A binder for a protein surface that mixes greasy side chains, charged groups and exposed backbone has to cover the first while compensating the others for the water they lose. Here that surface belonged to a protein-tyrosine-phosphatase from Alcaligenaceae, and the binder was an 86-residue minibinder. All structures and binding effects described here were computed, and none was measured.

Target sequence: MGTKVLFVSMGGLCRAPGAAGVLRHMLQEADLSDTISADSAATHNYHLGDAPDGRVQFVCRRRGYDLSDMQVRQITLEDFRDYDVILAMDWENLSYMQQICPRPLHHKLMLLMRFANDYEEATVPDPFYGGLDSFNKMLDYLEDACQGVFEVVSRRTKSYQVA

Starting binder: MSIVALELYKYAEEIEKNTKGLNFKTVKKAMRAIEGILEENGLDDDSARVLDVDIEPDEDGSLEVSATVEKDGEEYEITLTLKKKN

Predicted structure:
């Protein structure tokens, strides 16, 4: 059974799919995609079925991340049971999930930026109302934090083989 | 970063939720310091478990952070203390 990671943002158009794309790339490069998965979901139903924002897809593609097969979906109660780590982009995403997540499963919910090494902020900046620089800044934050997530989830099997 | 980091961050998230006035940056740096000590001493692999984390800020700016880790039937405690001196 492999580790399942879920990234969550309000509308699901920018930050969450960007994070999923970054981590998926790291997993592919390490040949871990069969044992670890990364997905995205939205807290709200504003954009269900939509592709990620075109501006996010553009900056991601330039760095080698492919989001073209993703569609926005809303987080479900089953997601809290099925995913091992559920990562919020900001305090509002986290608070929303805490309100609907059963208490025994709250330990799965964390801010993504806890995993960042270089950036000290608690939240991923929302690029929606900014220009291209805002989307590149968002992606810089996501790369930093996803490197930390990758190190945690990939090390579960490295130091000792467990049958 | 180690697998024990995930367990430390779970506690940090809960403590910050329930304790007003804690600074995210300070807690994150404390958890990273604890993680580093655990890694240096071989207490960061799949056989180790974080049993508890406590973070106690005081009115005078003092801070005590502790983590209890169990491995192979032995318990270890790491405490970081910032105490204001007169």
């Amino acid at each position: 059974m492999g580790t399942k990671v879920l990234f969550v943002s309000m509308g699901g158009l920018c930050r969450a799919p960007g994070a999923a794309g970054v981590l998926r790339h790291m997993l592919q490069e390490a040949d871990l995609s069969d044992t670890i998965s990364a997905d995205s979901a939205a807290t709200h139903n504003y954009h269900l079925g939509d592709a990620p924002d075109g501006r996010v897809q553009f900056v991601c593609r330039r760095r080698g991340y492919d989001l073209s097969d993703m569609q926005v979906r809303q987080i479900t109660l089953e997601d809290f049971r099925d995913y091992d780590v559920i990562l919020a982009m900001d305090w509002e995403n986290l608070s929303y999930m805490q309100q609907i997540c059963p208490r025994p499963l709250h330990h799965k919910l964390m801010l993504l930026m806890r995993f960042a090494n270089d950036y000290e902020e608690a939240t991923v900046p929302d690029p929606f109302y900014g220009g291209l620089d805002s989307f590149n800044k968002m992606l810089d934050y996501l790369e930093d934090a996803c490197q930390g997530v990758f190190e945690v989830v990939s090390r579960r099997t490295k130091s000792y083989q467990v049958a | 970063m180690s697998i024990v980091a995930l367990e430390l961050y779970k506690y940090a998230e809960e403590i910050e939720k329930n304790t007003k006035g804690l600074n995210f940056k300070t807690v994150k740096k404390a958890m990273r310091a604890i993680e580093g000590i655990l890694e240096e001493n071989g207490l960061d692999d799949d056989s180790a478990r974080v049993l508890d984390v406590d973070i106690e800020p005081d009115e005078d700016g003092s801070l005590e952070v502790s983590a209890t880790v169990e491995k192979d039937g032995e318990e270890y405690e790491i405490t970081l203390t910032l105490k204001k001196k007169n």

The starting design met the target through its N-terminus and first two helices. Each variant was made from, and compared with, the incumbent, the best design up to that point.

With E16Y, the modelled complex seemed far more loosely bound. Glu16, on the binder's first helix, had formed a salt bridge with target Arg114, and the variant could not be placed reliably on the target. Tyrosine is bulkier and uncharged, so the lost charge pairing was a plausible cause.

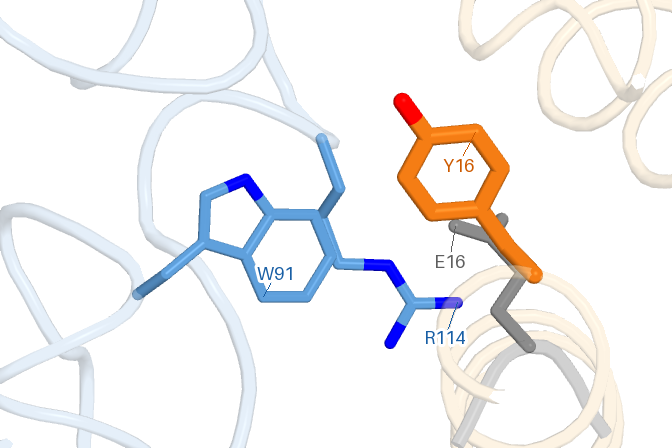
E16Y is shown with the old side chain in gray, the new one in orange, and target Trp91 and Arg114 in blue. Each close-up shows one of several predicted models, with close polar atoms joined by dashes; only those that persist from model to model count as bonds in the text.

Predicted binding after I3V, A5K, E16N and F24D was greatly reduced, and no dependable arrangement emerged. Binder Phe24, on the second helix, had rested against target Trp91, Leu111, Arg114, Glu121 and Ala122. Aspartate would replace that broad ring with a small charge near a glutamate, while asparagine at 16 could not keep the salt bridge. Either might have hurt, as might the changes near the N-terminus.

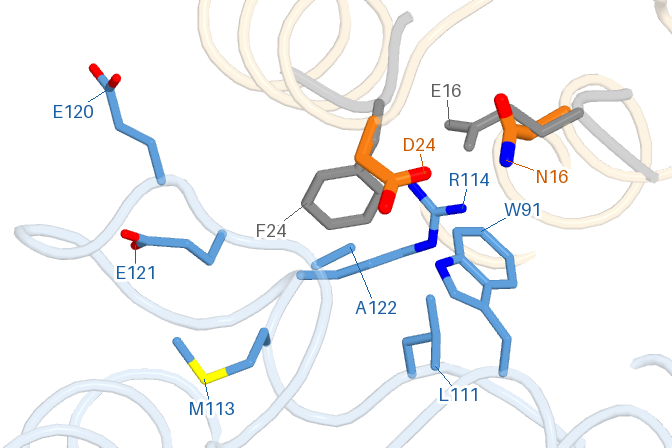
F24D and E16N are laid onto the incumbent's pose beside target Trp91, Leu111, Arg114 and Glu121.

Introducing K10A, E16L, K28T and L63V sharply lowered the binder's predicted affinity and left its placement uncertain. Binder Lys28 had hydrogen-bonded to the backbone of target Met113, Ala116 and Tyr119, a reach threonine probably could not match, and Glu16 again lost its charge. Binder Lys10 had touched target His107 and Met110, whereas Leu63 had no lasting contact. No single substitution could be blamed.

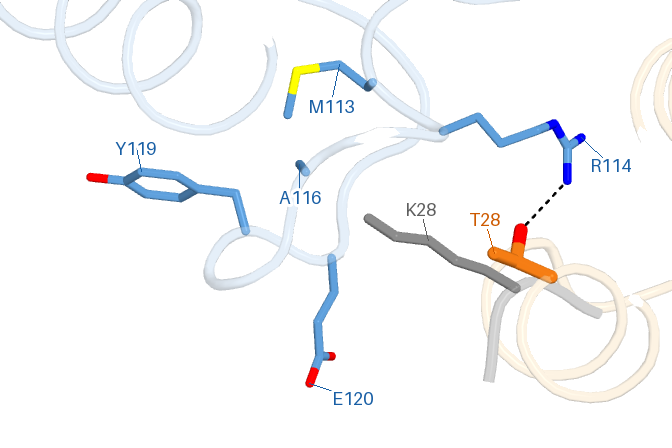
K28T is shown with target Met113, Arg114, Ala116 and Tyr119.

K17Q was favorable for predicted binding and was carried forward. Lys17, on the binder's first helix, had sat close to target Arg103, positive beside positive. Glutamine instead hydrogen-bonded to target Gln98. Trading repulsion for a polar partner probably explained the gain, although contacts shifted elsewhere too: binder Phe24, for example, left target Trp91 and met Met113.

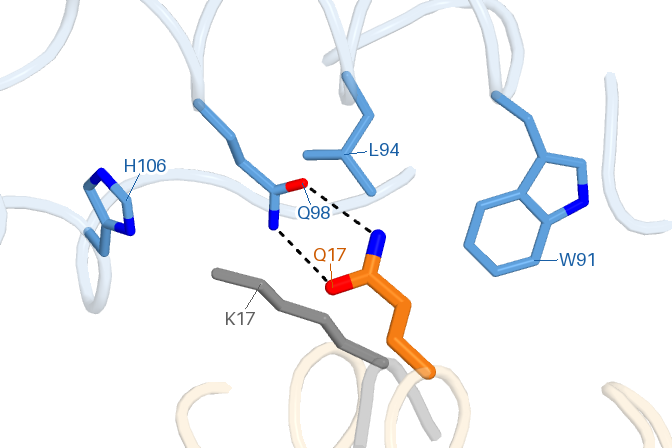
K17Q is shown with target Trp91, Leu94, Gln98 and His106.

With M1S, K10A, E13Q and K28N, the modelled complex seemed more tightly bound, and all four entered the incumbent. Binder Gln13 gave up the salt bridge to target Arg114 but bonded to the backbone of Leu109 as well as Leu111; an amide can both donate and accept hydrogen bonds. Binder Asn28 exchanged lysine's backbone partners for the backbone of target Arg114. Binder Ala10 still touched target His107, while Ser1 shed methionine's packing against target Phe115, Gly148 and Val152. The credit belonged to the set.

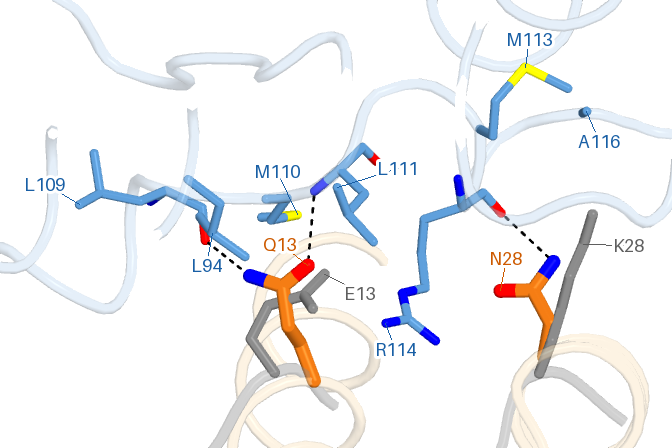
E13Q and K28N are shown with target Leu94, Leu109, Met110, Leu111 and Arg114.

Computed binding after L6M, K25H, V27E and R32W was reduced. Binder Leu6 had occupied a hydrophobic patch of target Val85, Met110, Phe115 and Val152, but methionine lay against His107 and Lys108 instead. Binder His25 lost lysine's salt bridge to target Glu120, Glu27 found no steady partner, and Trp32 traded much of arginine's hydrogen bonding for packing. Vacating the greasy patch was one likely cost among several.

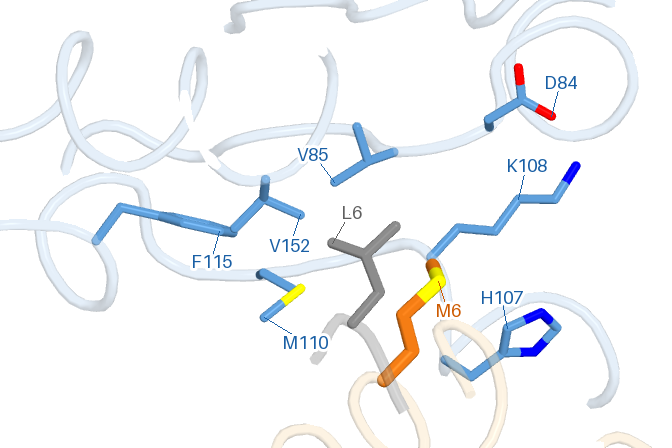
L6M is shown with target Val85, His107, Lys108, Met110, Phe115 and Val152.

Introducing S1E and N28Y greatly lowered the expected affinity. Binder Tyr28 lay across target Arg114, Phe115 and Ala116 without asparagine's backbone hydrogen bond, and nearby binder Arg32 lost its bond to the target's Ala116 backbone. The ring may have crowded a site suited to slimmer polar groups, though binder Glu1, now against target Arg156, could also have contributed.

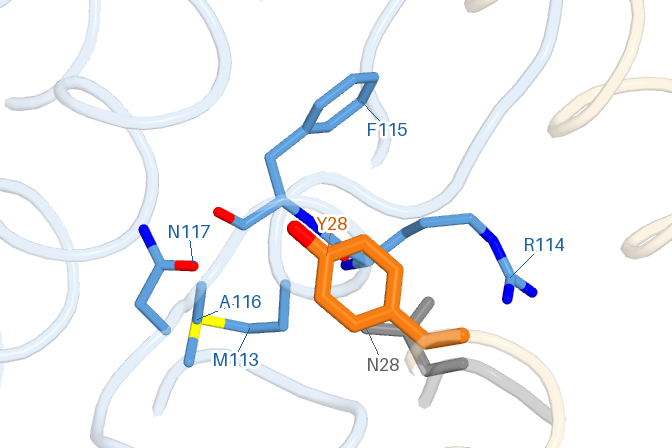
N28Y is shown with target Arg114, Phe115, Ala116 and Asn117.

Together, I3Q and A5L were strongly favorable for predicted binding, and both were kept. Binder position 3 made no sustained contact before or after, while Leu5 offered target Val152 a larger hydrophobic side chain than alanine had. The binder's N-terminus also gained backbone-to-backbone hydrogen bonds, from Ser1 to target Arg155 and from Ser2 to target Val152. Fuller packing may have settled the chain end, but neither substitution was tested alone.

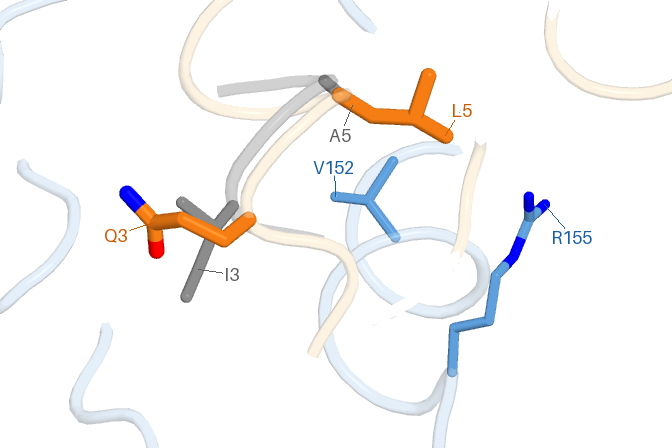
A5L and I3Q are shown with target Val152 and Arg155.

With R32K, the modelled complex seemed about as tightly bound, and the incumbent retained arginine. On the binder's second helix, Arg32 had hydrogen-bonded to target Asn117 and the backbone of Arg114, Phe115 and Ala116. Lysine kept all but the Arg114 bond, suggesting that either long, positive donor could serve here.

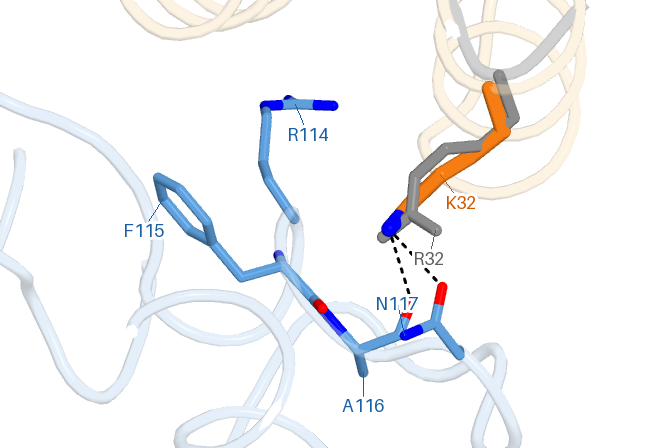
R32K is shown with target Arg114, Phe115, Ala116 and Asn117.

Predicted binding after Q13W and K25D fell steeply, with no trustworthy placement on the target. Binder Gln13 had fitted against target Leu94 and Met110 while bonding to Arg114 and the Leu111 backbone, and tryptophan was probably too large for that role. Aspartate at binder position 25 would also turn a salt bridge with target Glu120 into a meeting of like charges. Either could have sufficed.

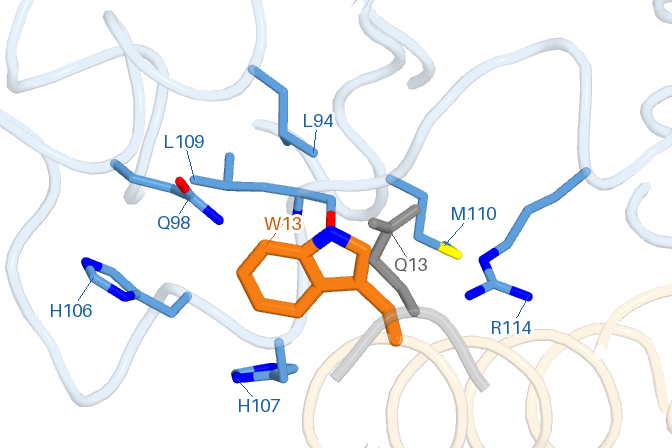
Q13W is shown with target Leu94, Leu109, Met110 and Arg114.

Introducing Y9F into the binder's first helix lowered its computed affinity. The ring still lay against target Arg114 and Phe115 and added Met110, but the binder's N-terminal backbone bonds to target Val152 and Arg155 disappeared. Only a hydroxyl had been removed, and it had shown no hydrogen bond to the target, so the local contacts left the loss unexplained.

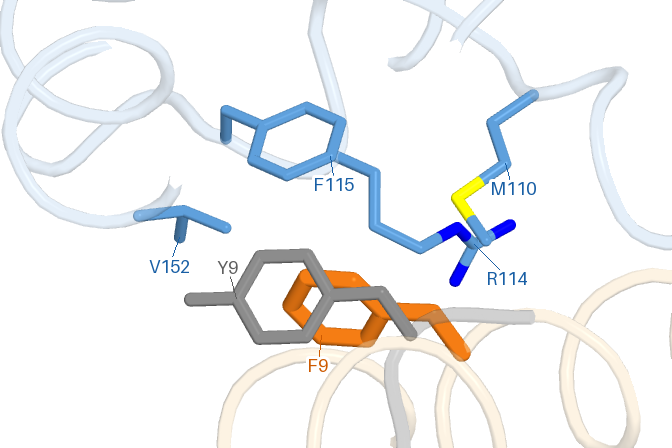
Y9F is shown with target Met110, Arg114, Phe115 and Val152.

The combination of Q13E, Q17K, M31L and D58N was strongly unfavorable for predicted binding. Binder Glu13 regained its salt bridge with target Arg114 but lost the Leu111 backbone bond, and Lys17 gave up target Trp91 and Gln98. Binder Leu31 lacked methionine's contact with target Arg114, while position 58 stayed off the interface. The N-terminal backbone bonds also vanished. Restoring Lys17 was a natural suspect, since the opposite substitution had helped on its own.

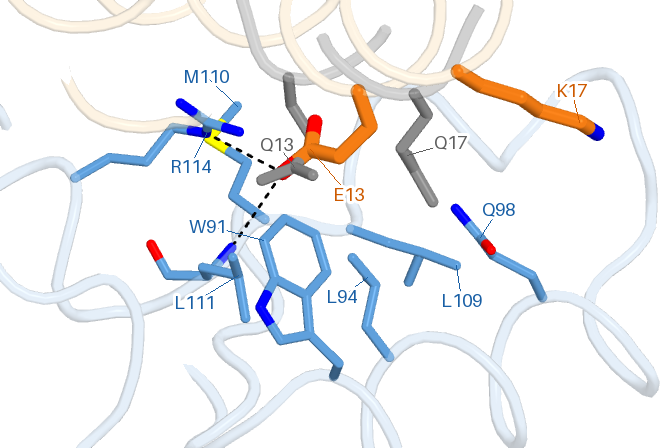
Q13E and Q17K are shown with target Trp91, Leu94, Gln98, Leu111 and Arg114.

With S1L, the modelled complex seemed more loosely bound. Binder Leu1 still touched target Val153 and paired with the Arg155 backbone, but serine's backbone bond to Val153 was gone. Binder Leu5 and Leu6 also slipped off target Val152 and Val85, respectively. A bulky first residue may have shifted the seating of the helix behind it.

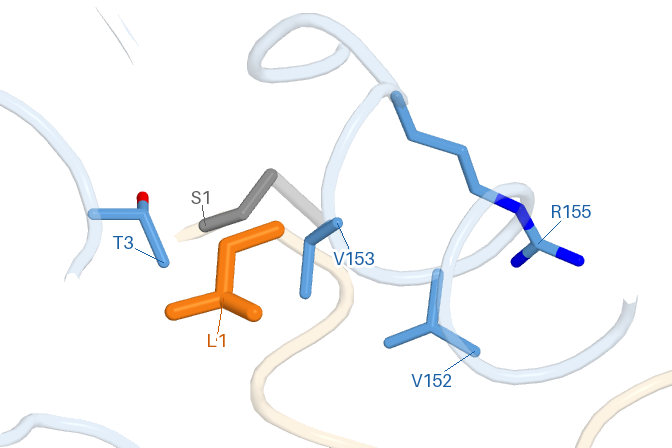
S1L is shown with target Thr3, Val152, Val153 and Arg155.

Computed binding after L5E, A10V, A12W and F24M was much reduced, and no convincing complex formed. The binder acquired a charge where Leu5 had covered target Val152, and extra bulk where Ala10 had met target His107 and Ala12 had grazed Arg114. Flexible methionine replaced the binder's Phe24 ring, which had spanned target Leu111, Met113, Arg114 and Glu120 through Ala122. These possible costs could not be separated.

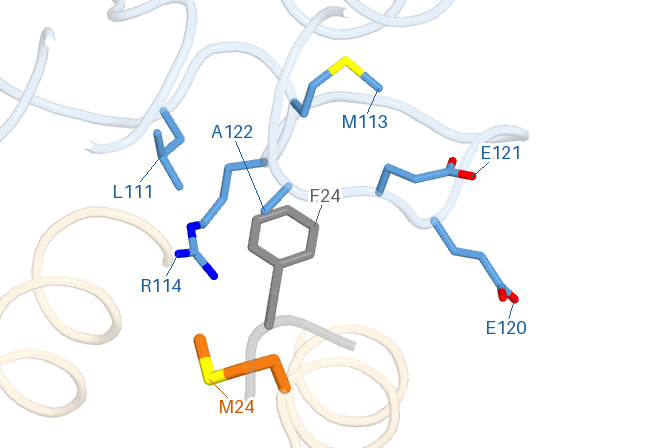
F24M is laid onto the incumbent's pose beside target Leu111, Met113, Arg114 and Ala122.

Introducing A12K, N28D, R32K and E39S sharply lowered the predicted affinity and left the binding geometry unresolved. Binder Asp28 could not donate a hydrogen bond to the target's Arg114 backbone as asparagine could, and Lys12 would bring positive charge near that arginine. Binder Ser39 could not keep glutamate's salt bridge with target Arg155. R32K alone had made little difference, which pointed toward the other three.

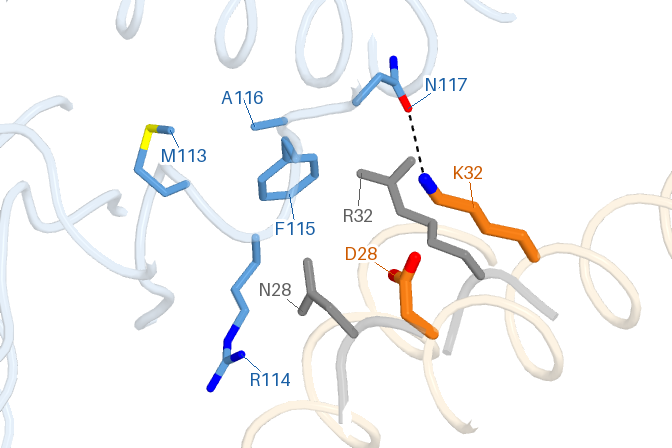
R32K and N28D are shown with target Arg114, Phe115, Ala116 and Asn117.

Together, L6I, Y9F, F24L and D44P were strongly unfavorable for computed binding. Binder Ile6 kept target Val152 but lost Val85 and Phe115, and binder Leu24 only brushed target Arg114 and Ala122. Pro44, in a binder loop, removed a salt bridge to target Arg155, and the N-terminal backbone bonds disappeared, as with Y9F alone. Though the blame could not be divided, the thinner contacts suggested that shape mattered at 6 and 24 as well as hydrophobicity.

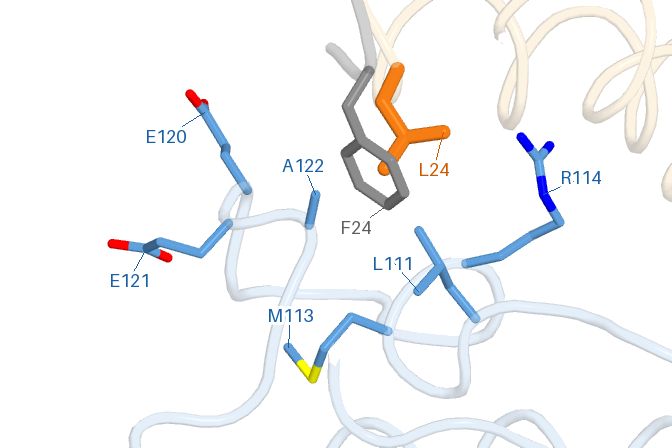
F24L is shown with target Leu111, Met113, Arg114 and Ala122.

The best design overall was the incumbent established by I3Q and A5L. It carried M1S, I3Q, A5L, K10A, E13Q, K17Q and K28N, and was predicted to bind far better than the start, with a confidently modelled interface.

Final binder: SSQVLLELYAYAQEIEQNTKGLNFKTVNKAMRAIEGILEENGLDDDSARVLDVDIEPDEDGSLEVSATVEKDGEEYEITLTLKKKN

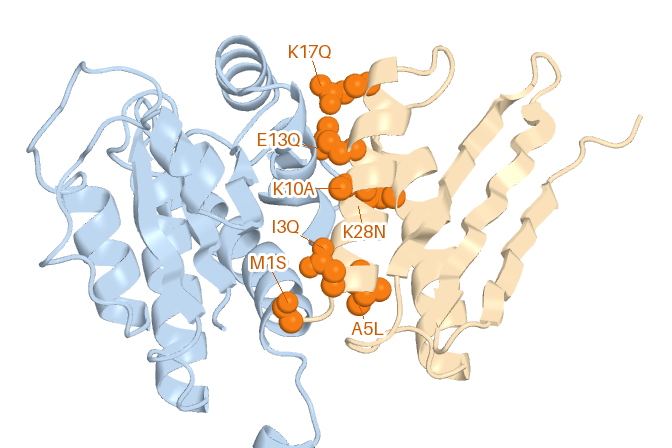
The whole final complex is shown with the target in pale blue, the binder in pale orange, and side chains that differ from the start as orange spheres.

The predictions favored a binder that surrounded target Arg114, with an acid at binder position 16, amides at 13 and 28 that also reached the target backbone, and the rings of Tyr9 and Phe24. They favored leucines at binder positions 5 and 6 over the hydrophobic patch around target Val152, preceded by a small first residue and an N-terminus paired backbone to backbone. At binder position 17, neutral glutamine facing target Gln98 was preferred to lysine, and at 32 either arginine or lysine served. Salt bridges from binder Lys25 to target Glu120, and from binder Glu39 and Asp44 to target Arg155, completed the interface.

Single substitutions supported the preferences at binder positions 1, 9, 16, 17 and 32, while the rest were inferred from contacts and grouped changes. On that evidence, the predictions argued against bulk at 1, removing the hydroxyl at 9, replacing the acid at 16 and placing positive charge at 17. More tentatively, they disfavored large rings at 13 or 28, charge against the hydrophobic patch, and giving up the aromatic ring at 24.